Target, a nuclear transport factor 2 family protein from Weeksellaceae: MTEIDLTGIQKIVETATKFLEELKEFAPFGLIFKNGEWIDLATYDDSMDSDKMKSFLIETIVKDFEHETTKFGAVCVNATIKNVGDVIIIYNTSNGKDWYELVYKYEIRGNSVDIIMKNVKY

Starting design, a 71-residue minibinder: SRRIRRLFEIVYELFVFRLAAAKGLDKFSEVSEEDKEEIARAVREFLEEYGDKAGSSAELKVFGFTVKIFF

Backbone model:
């Protein structure tokens, strides 16, 4: 895991945490590092549920890596996992081919969000 | 349309958060009204230009941050 990867994951966790603190939810969103620039990815389609929007963003990132100027890509989702509860899931890649999942269990406590378990296994 | 309103909300919030983080602010409400108005204007104008082009994408840059929107 590179320094770029760690920075990208930190940006995503901060974004997701702030959305949960301020809005209590968030739609799937993406992040890439391309040509030395961080670029957020946004989409919405009334015909898509969260799984479809997630899959769209993942496929978009895979295609973007074909240009060889992208060094990191990720998609963040809010989900509820049976027997675990509410989580942030970060699907991430450094090459567009090998994808990894980071699962963070959180709790909303008043106006703050606590990450109470990292790298949850389910 | 509902789709364009939802895209506005998502993109607007991403820019406000990026600006807040860059300024070391803890909350969206701590971003100045002037900066929020500029983000809102930029996002609105962008969506008015591109919002009817299903299947396309384009980048919007505001305050040095970039969001790529897929329509």

The site on the target comprised a helical face (Lys11 to Leu23), an exposed strand (Glu37 to Ala42), the following loop (Thr43 to Asp46) and a patch formed by Leu41, Phe56 and Thr60. The binder's first helix lay across the helical face and loop, while its second strand paired with the target strand and placed the binder's Phe70 on the patch. All structures and binding outcomes were computed, not measured.

In step 1, L14A with V67K produced far looser predicted binding than the starting design. Binder Leu14 had rested against target Phe19 and Asp40, whereas alanine only grazed Phe19. On the binder strand, Lys67 kept valine's contact with target Asp40, but in the helix Arg2 lost its salt bridge to target Asp46. Reduced nonpolar contact was a plausible cause, although the two changes were not separated. Neither was kept.

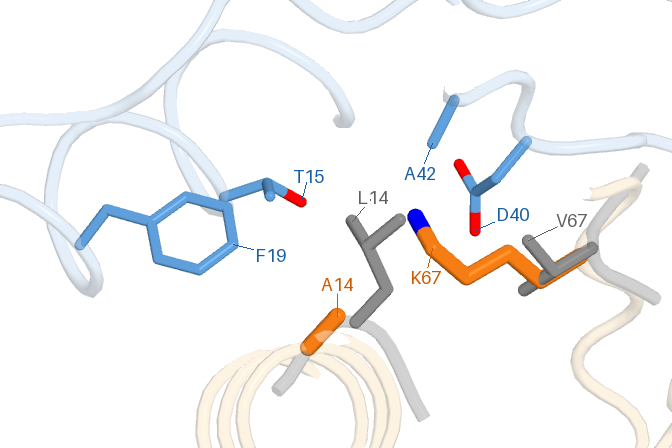
L14A and V67K near target Thr15, Phe19, Asp40 and Ala42, with old side chains in gray, new ones in orange and target residues in blue. Here and below, any dashes link polar atoms that lie close in one sampled model; the description keeps to bonds found in a majority of the models.

With L7F and F70L in place in step 2, the binder was predicted to underperform the start by a wide margin. In the binder helix, Phe7 met target Thr43 and Tyr44 as leucine had. Binder Leu70 still reached target Phe56 and Thr60 but exchanged Leu41 for Thr43 and Leu57. The binder's Arg2, Arg3 and Arg6 all lost interactions with the target loop, suggesting that the pair disturbed the seating of the helix. The start remained the current lead.

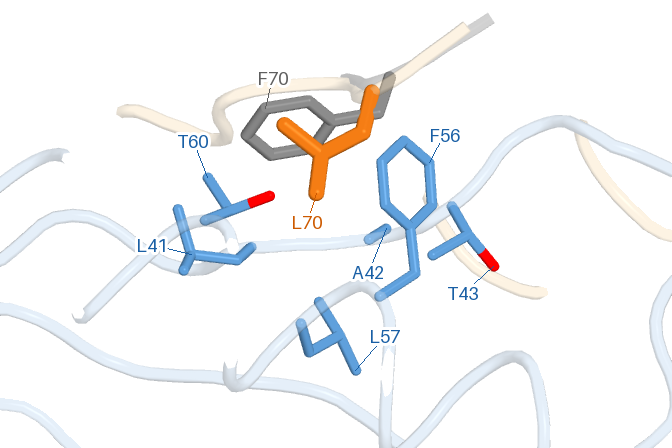
F70L among target Leu41, Thr43, Phe56, Leu57 and Thr60.

In step 3, modelled engagement of the target by the F70Y variant persisted essentially unchanged. Tyrosine reproduced phenylalanine's contacts with target Leu41, Phe56 and Thr60 and its backbone hydrogen bonds to Ala42 and Thr43. The shared ring apparently did the work, with no partner evident for the hydroxyl, and the binder retained Phe70.

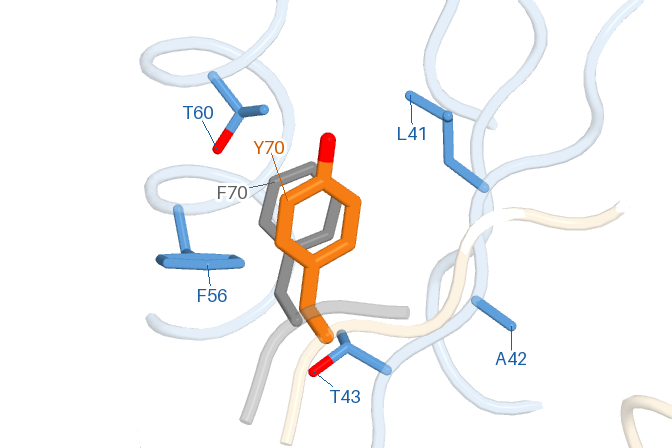
F70Y beside target Leu41, Phe56 and Thr60.

Step 4, F28V, gave tighter predicted binding than the current lead. This binder loop position lay against target Glu22 both before and after. A smaller side chain may have fitted more easily there, but the contacts did not explain the gain. F28V was carried forward.

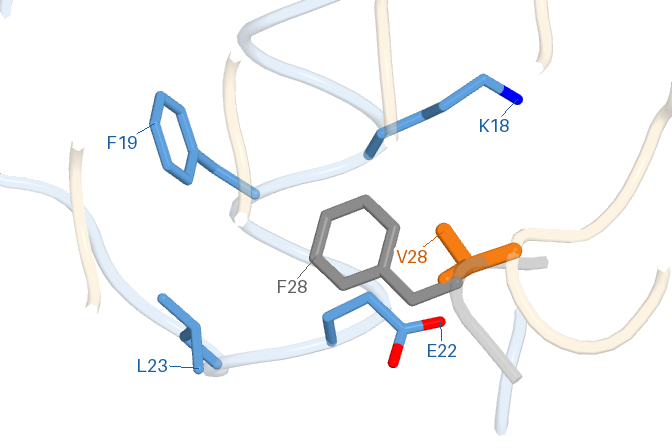
F28V near target Lys18, Phe19, Glu22 and Leu23.

With A20Q and I69V added in step 5, the binder was predicted to outperform the current lead. In the binder helix, Gln20 brushed target Lys18, where alanine had made no stable contact. Strand position 69 stayed at the fringe of target Ala42. Such marginal contacts identified neither a mechanism nor the responsible change. Both were carried forward.

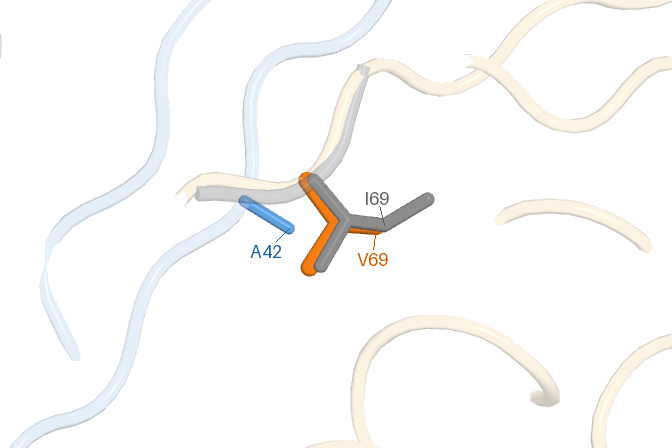
I69V beside target Ala42.

In step 6, computed engagement by the R6K variant stayed about level with the current lead. Lysine at this helix position leaned on target Tyr44 as arginine had, presumably because either long, basic side chain could lie along the ring. The change was not adopted.

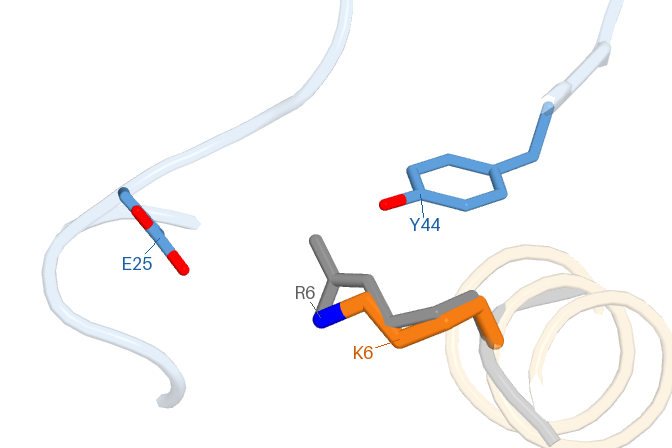
R6K near target Glu25 and Tyr44.

Step 7, F17L, yielded predicted binding roughly equivalent to that of the current lead. Binder Phe17 had covered target Thr15, Lys18, Phe19 and Glu22, while leucine shifted toward Glu14, Thr15 and Lys18. Elsewhere on the helix, binder Glu9 and Ile10 reached target Leu23 and Phe19, respectively, and binder Glu13 formed a salt bridge with target Lys18. These additions may have offset the loss of the ring. The lead kept Phe17.

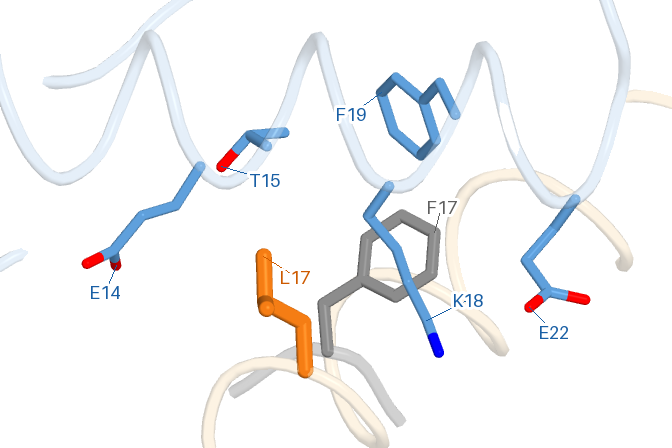
F17L facing target Glu14, Thr15, Lys18, Phe19 and Glu22.

Carrying L14R and Q20K in step 8, the binder fell far short of the current lead in predicted binding. Binder Arg14 contacted target Phe19 and Phe29 but left Asp40, forming no salt bridge with it. Binder Lys20 brought a positive charge close to target Lys18, and binder Glu13 lost contact with target Phe19. A charge placed among aromatic rings and repulsion between the lysines could each have contributed. The pair was dropped.

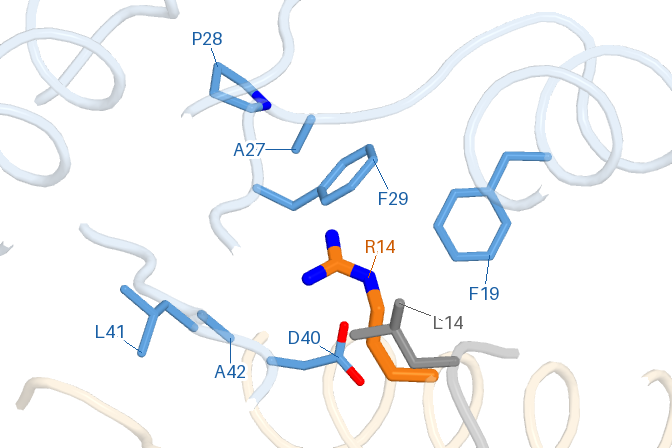
L14R among target Phe19, Phe29 and Asp40.

In step 9, predicted engagement by the R3D and T66F variant waned sharply. The complex could not be modelled reliably, so only the former contacts offered clues. Binder Arg3 had lain against target Tyr44, and aspartate there might have been repelled by the target's Asp45 and Asp46. Binder Thr66 had touched target Ile39 and hydrogen-bonded to Glu37, a bond that a phenylalanine side chain cannot make. Neither change was retained.

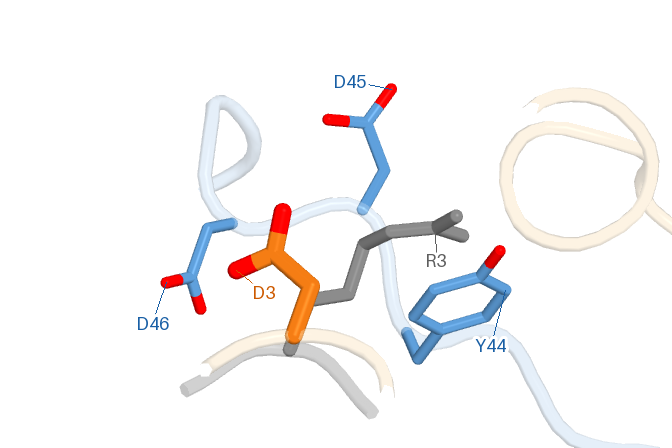
R3D with target Tyr44, Asp45 and Asp46.

Step 10 combined Q20H and F70W and produced looser predicted binding than the current lead. Binder His20 lost the glancing contact with target Lys18. Binder Trp70 preserved phenylalanine's contacts, but the nearby Lys68 came away from target Leu41. That also happened with F70Y at no evident cost, so it was an unlikely explanation alone. The bulkier ring or the loss of glutamine may have mattered, and both changes were set aside.

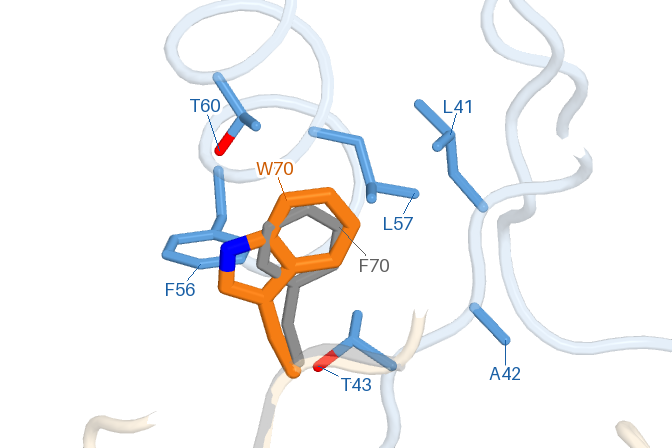
F70W beside target Leu41, Phe56, Leu57 and Thr60.

With R2M and V11I in step 11, the binder approximately matched the current lead in the prediction. Binder Met2 gave up the salt bridge to target Asp46, and binder Ile11 lost valine's faint contact with target Ala42. The salt bridge at the tip of the helix thus seemed dispensable, as solvent-exposed ion pairs often are. The lead was unchanged.

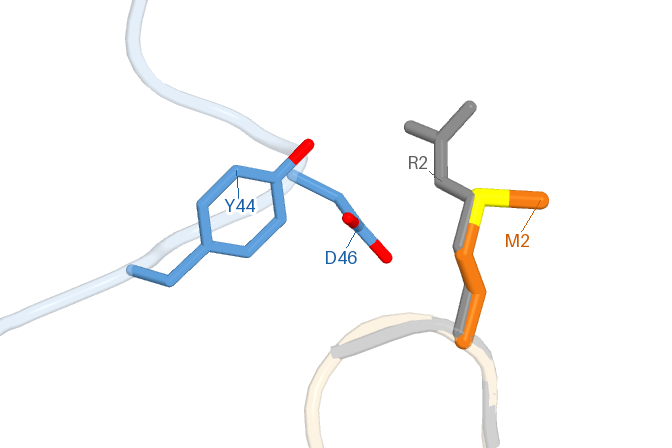
R2M near target Tyr44 and Asp46.

In step 12, computed engagement by the R18S and V67Y variant fell steeply, and no dependable binding arrangement emerged. Binder Arg18 had formed a hydrogen bond with target Thr15 and a salt bridge with Asp40, although it sat near the target's like-charged Lys11. Binder Val67 had also adjoined target Asp40. Serine was probably too short to reach arginine's partners, and tyrosine may have crowded the paired strands. Both were discarded.

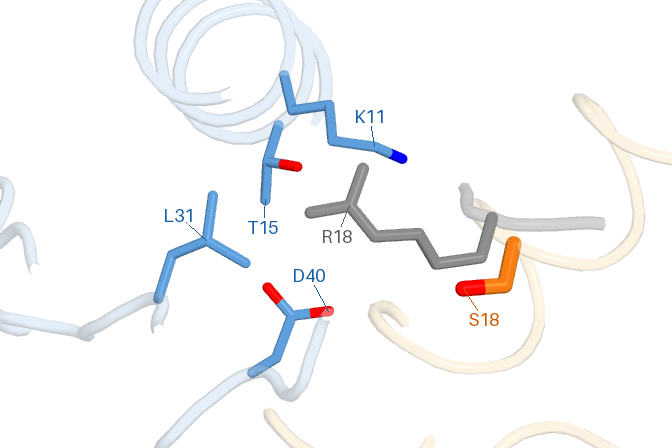
R18S with target Lys11, Thr15, Leu31 and Asp40.

Step 13, L7Q with Q20D, resulted in weaker predicted binding than the current lead. Binder Gln7 traded leucine's packing against target Thr43 and Tyr44 for a hydrogen bond to the Tyr44 backbone, and binder Arg3 no longer lay against that tyrosine. Binder Asp20 gained a salt bridge to target Lys18. The new polar interactions perhaps failed to repay the lost packing and the cost of shedding water. The pair was not kept.

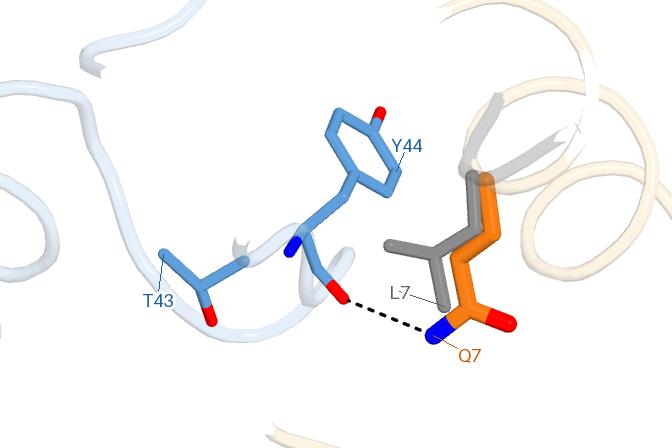
L7Q beside target Thr43 and Tyr44.

With E13Y and R18E in step 14, the binder was predicted to outperform the current lead. Binder Glu13 had touched target Phe19 while sitting near the like-charged Glu22. Tyrosine removed that repulsion and spread across target Phe19, Glu22 and Leu23. At binder position 18, the charge reversal turned an unfavorable approach to target Lys11 into a salt bridge, but sacrificed the bonds to Thr15 and Asp40 and put a negative charge near the latter. Binder Glu9 and Gln20 also settled against target Leu23 and Lys18, respectively. Fuller coverage of the helical face was a reasonable explanation, though neither change was tested alone. Both were carried forward.

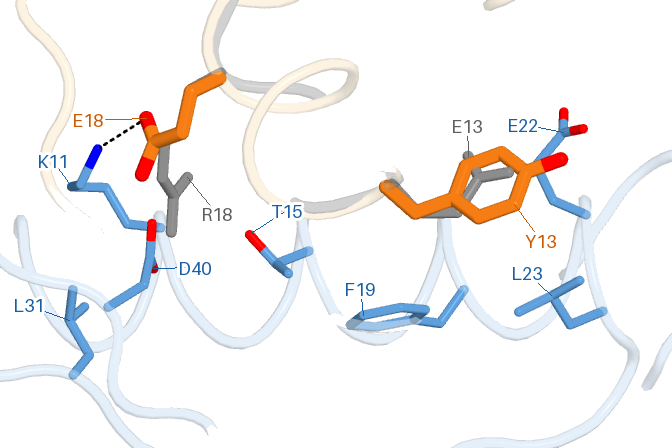
E13Y and R18E facing target Lys11, Thr15, Phe19, Glu22, Leu23 and Asp40.

In step 15, modelled engagement by the V67H and F70V variant waned. Binder His67 added hydrogen bonds to target Asp40, while binder Val70 kept target Phe56 and Thr60 but lost Leu41. The backbone bond from binder Thr66 to target Asp40 disappeared, as did the salt bridge from binder Lys61 to target Glu37. Poorer strand pairing and a less filled patch may have outweighed the new bonds, and the lead stood.

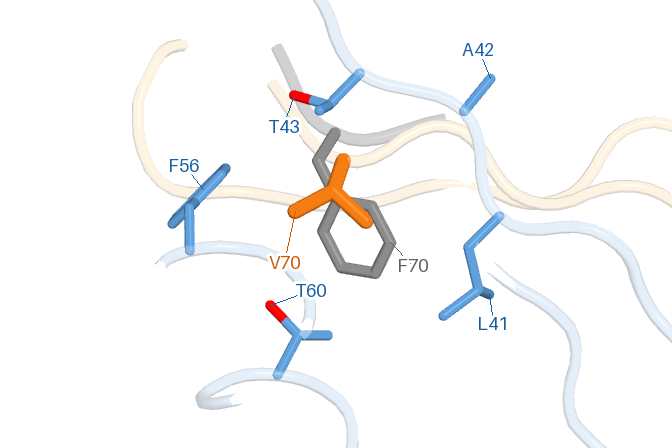
F70V among target Leu41, Phe56 and Thr60.

Step 16, R2H with L14I, gave predicted binding comparable to that of the current lead. Binder Ile14 preserved leucine's contacts with target Phe19 and Asp40, consistent with a preference for a nonpolar side chain of this size. Binder His2 only skimmed target Tyr44 and Asp46. The salt bridges from binder positions 2 and 6 to target Asp46 and Glu25 were lost without apparent penalty. Neither change was adopted.

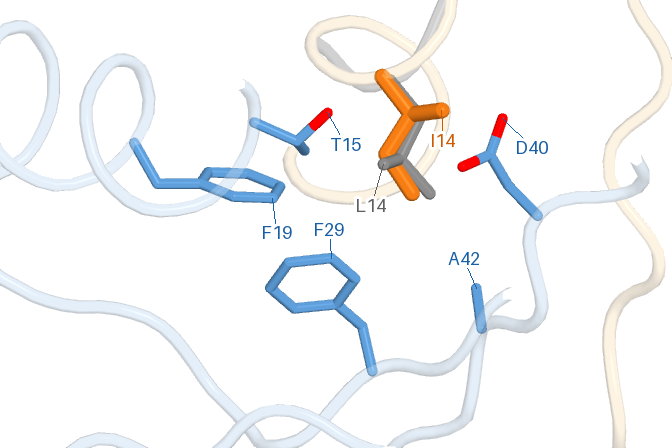
L14I near target Phe19, Phe29 and Asp40.

With K68M in step 17, the binder was expected to perform about as well as the current lead. Methionine kept the backbone hydrogen bonds to target Asp40 and Ala42 and the contact with Leu41. This strand position appeared to contribute through its backbone and nonpolar length more than its charge. The lead retained Lys68.

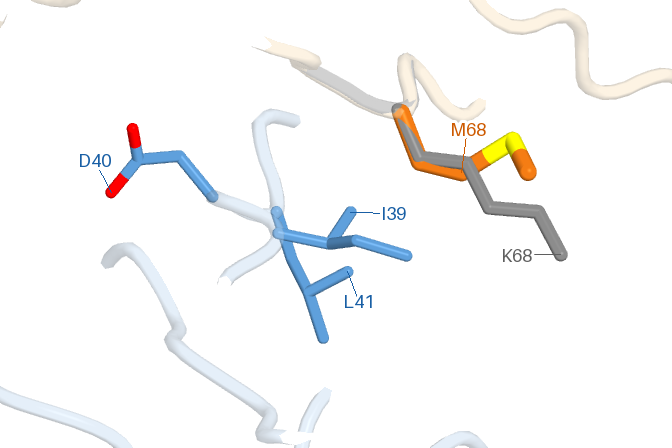
K68M alongside target Ile39, Asp40 and Leu41.

In step 18, predicted engagement by the V28I variant held roughly steady. Isoleucine in the binder loop met target Glu22 as valine had, and its extra carbon found no new partner. Valine was kept.

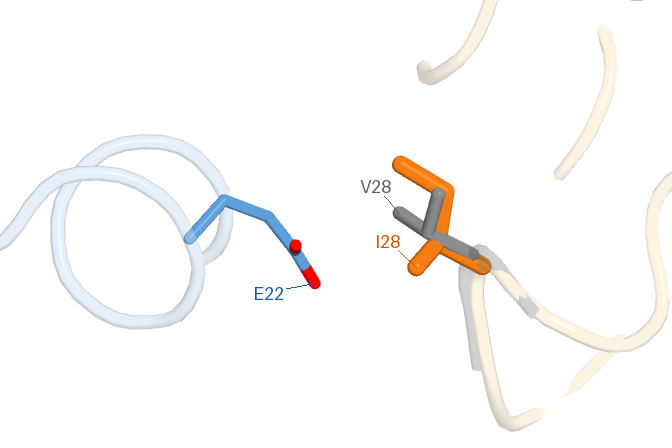
V28I beside target Glu22.

The best design overall was that of step 14, which carried E13Y, R18E, A20Q, F28V and I69V. It ranked far above the start in predicted binding, and its interface was modelled with confidence.

Its sequence was: SRRIRRLFEIVYYLFVFELQAAKGLDKVSEVSEEDKEEIARAVREFLEEYGDKAGSSAELKVFGFTVKVFF

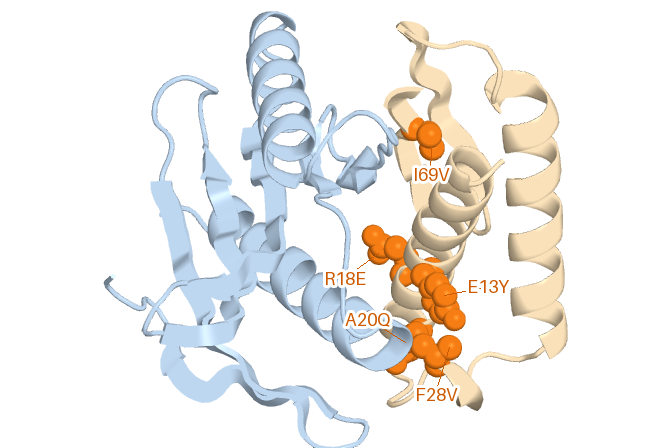
The whole final complex, with the target in pale blue, the binder in pale orange and side chains that differ from the start as orange spheres.

Taken together, the predictions favored a binder that paired a strand with the target and covered the adjoining nonpolar surfaces. Binder positions 66, 68 and 70 supplied backbone hydrogen bonds to target Asp40 and Ala42. The preferred strand carried threonine at 66 toward target Glu37, compact valine at 67, lysine or methionine at 68, and phenylalanine or tyrosine at 70 over target Leu41, Phe56 and Thr60. On the binder helix, the predictions favored leucine at 7 against target Thr43 and Tyr44, leucine or isoleucine at 14 against target Phe19, and phenylalanine or leucine at 17. They also favored binder Tyr13 across the helical face together with Glu18 toward target Lys11, binder Gln20 together with Val69, and valine or isoleucine at loop position 28. Positive charge at binder positions 2 and 68 appeared optional.

The features to avoid were less certain, because every variant with weaker predicted binding carried two changes. Suspect choices in the binder included alanine or arginine at 14, glutamine or phenylalanine at 7, aspartate at 3, serine at 18, lysine at 20, larger side chains at 66 or 67, and leucine, valine or tryptophan at 70. Added hydrogen bonds or salt bridges did not rescue variants that also gave up packing at binder position 7 or 70.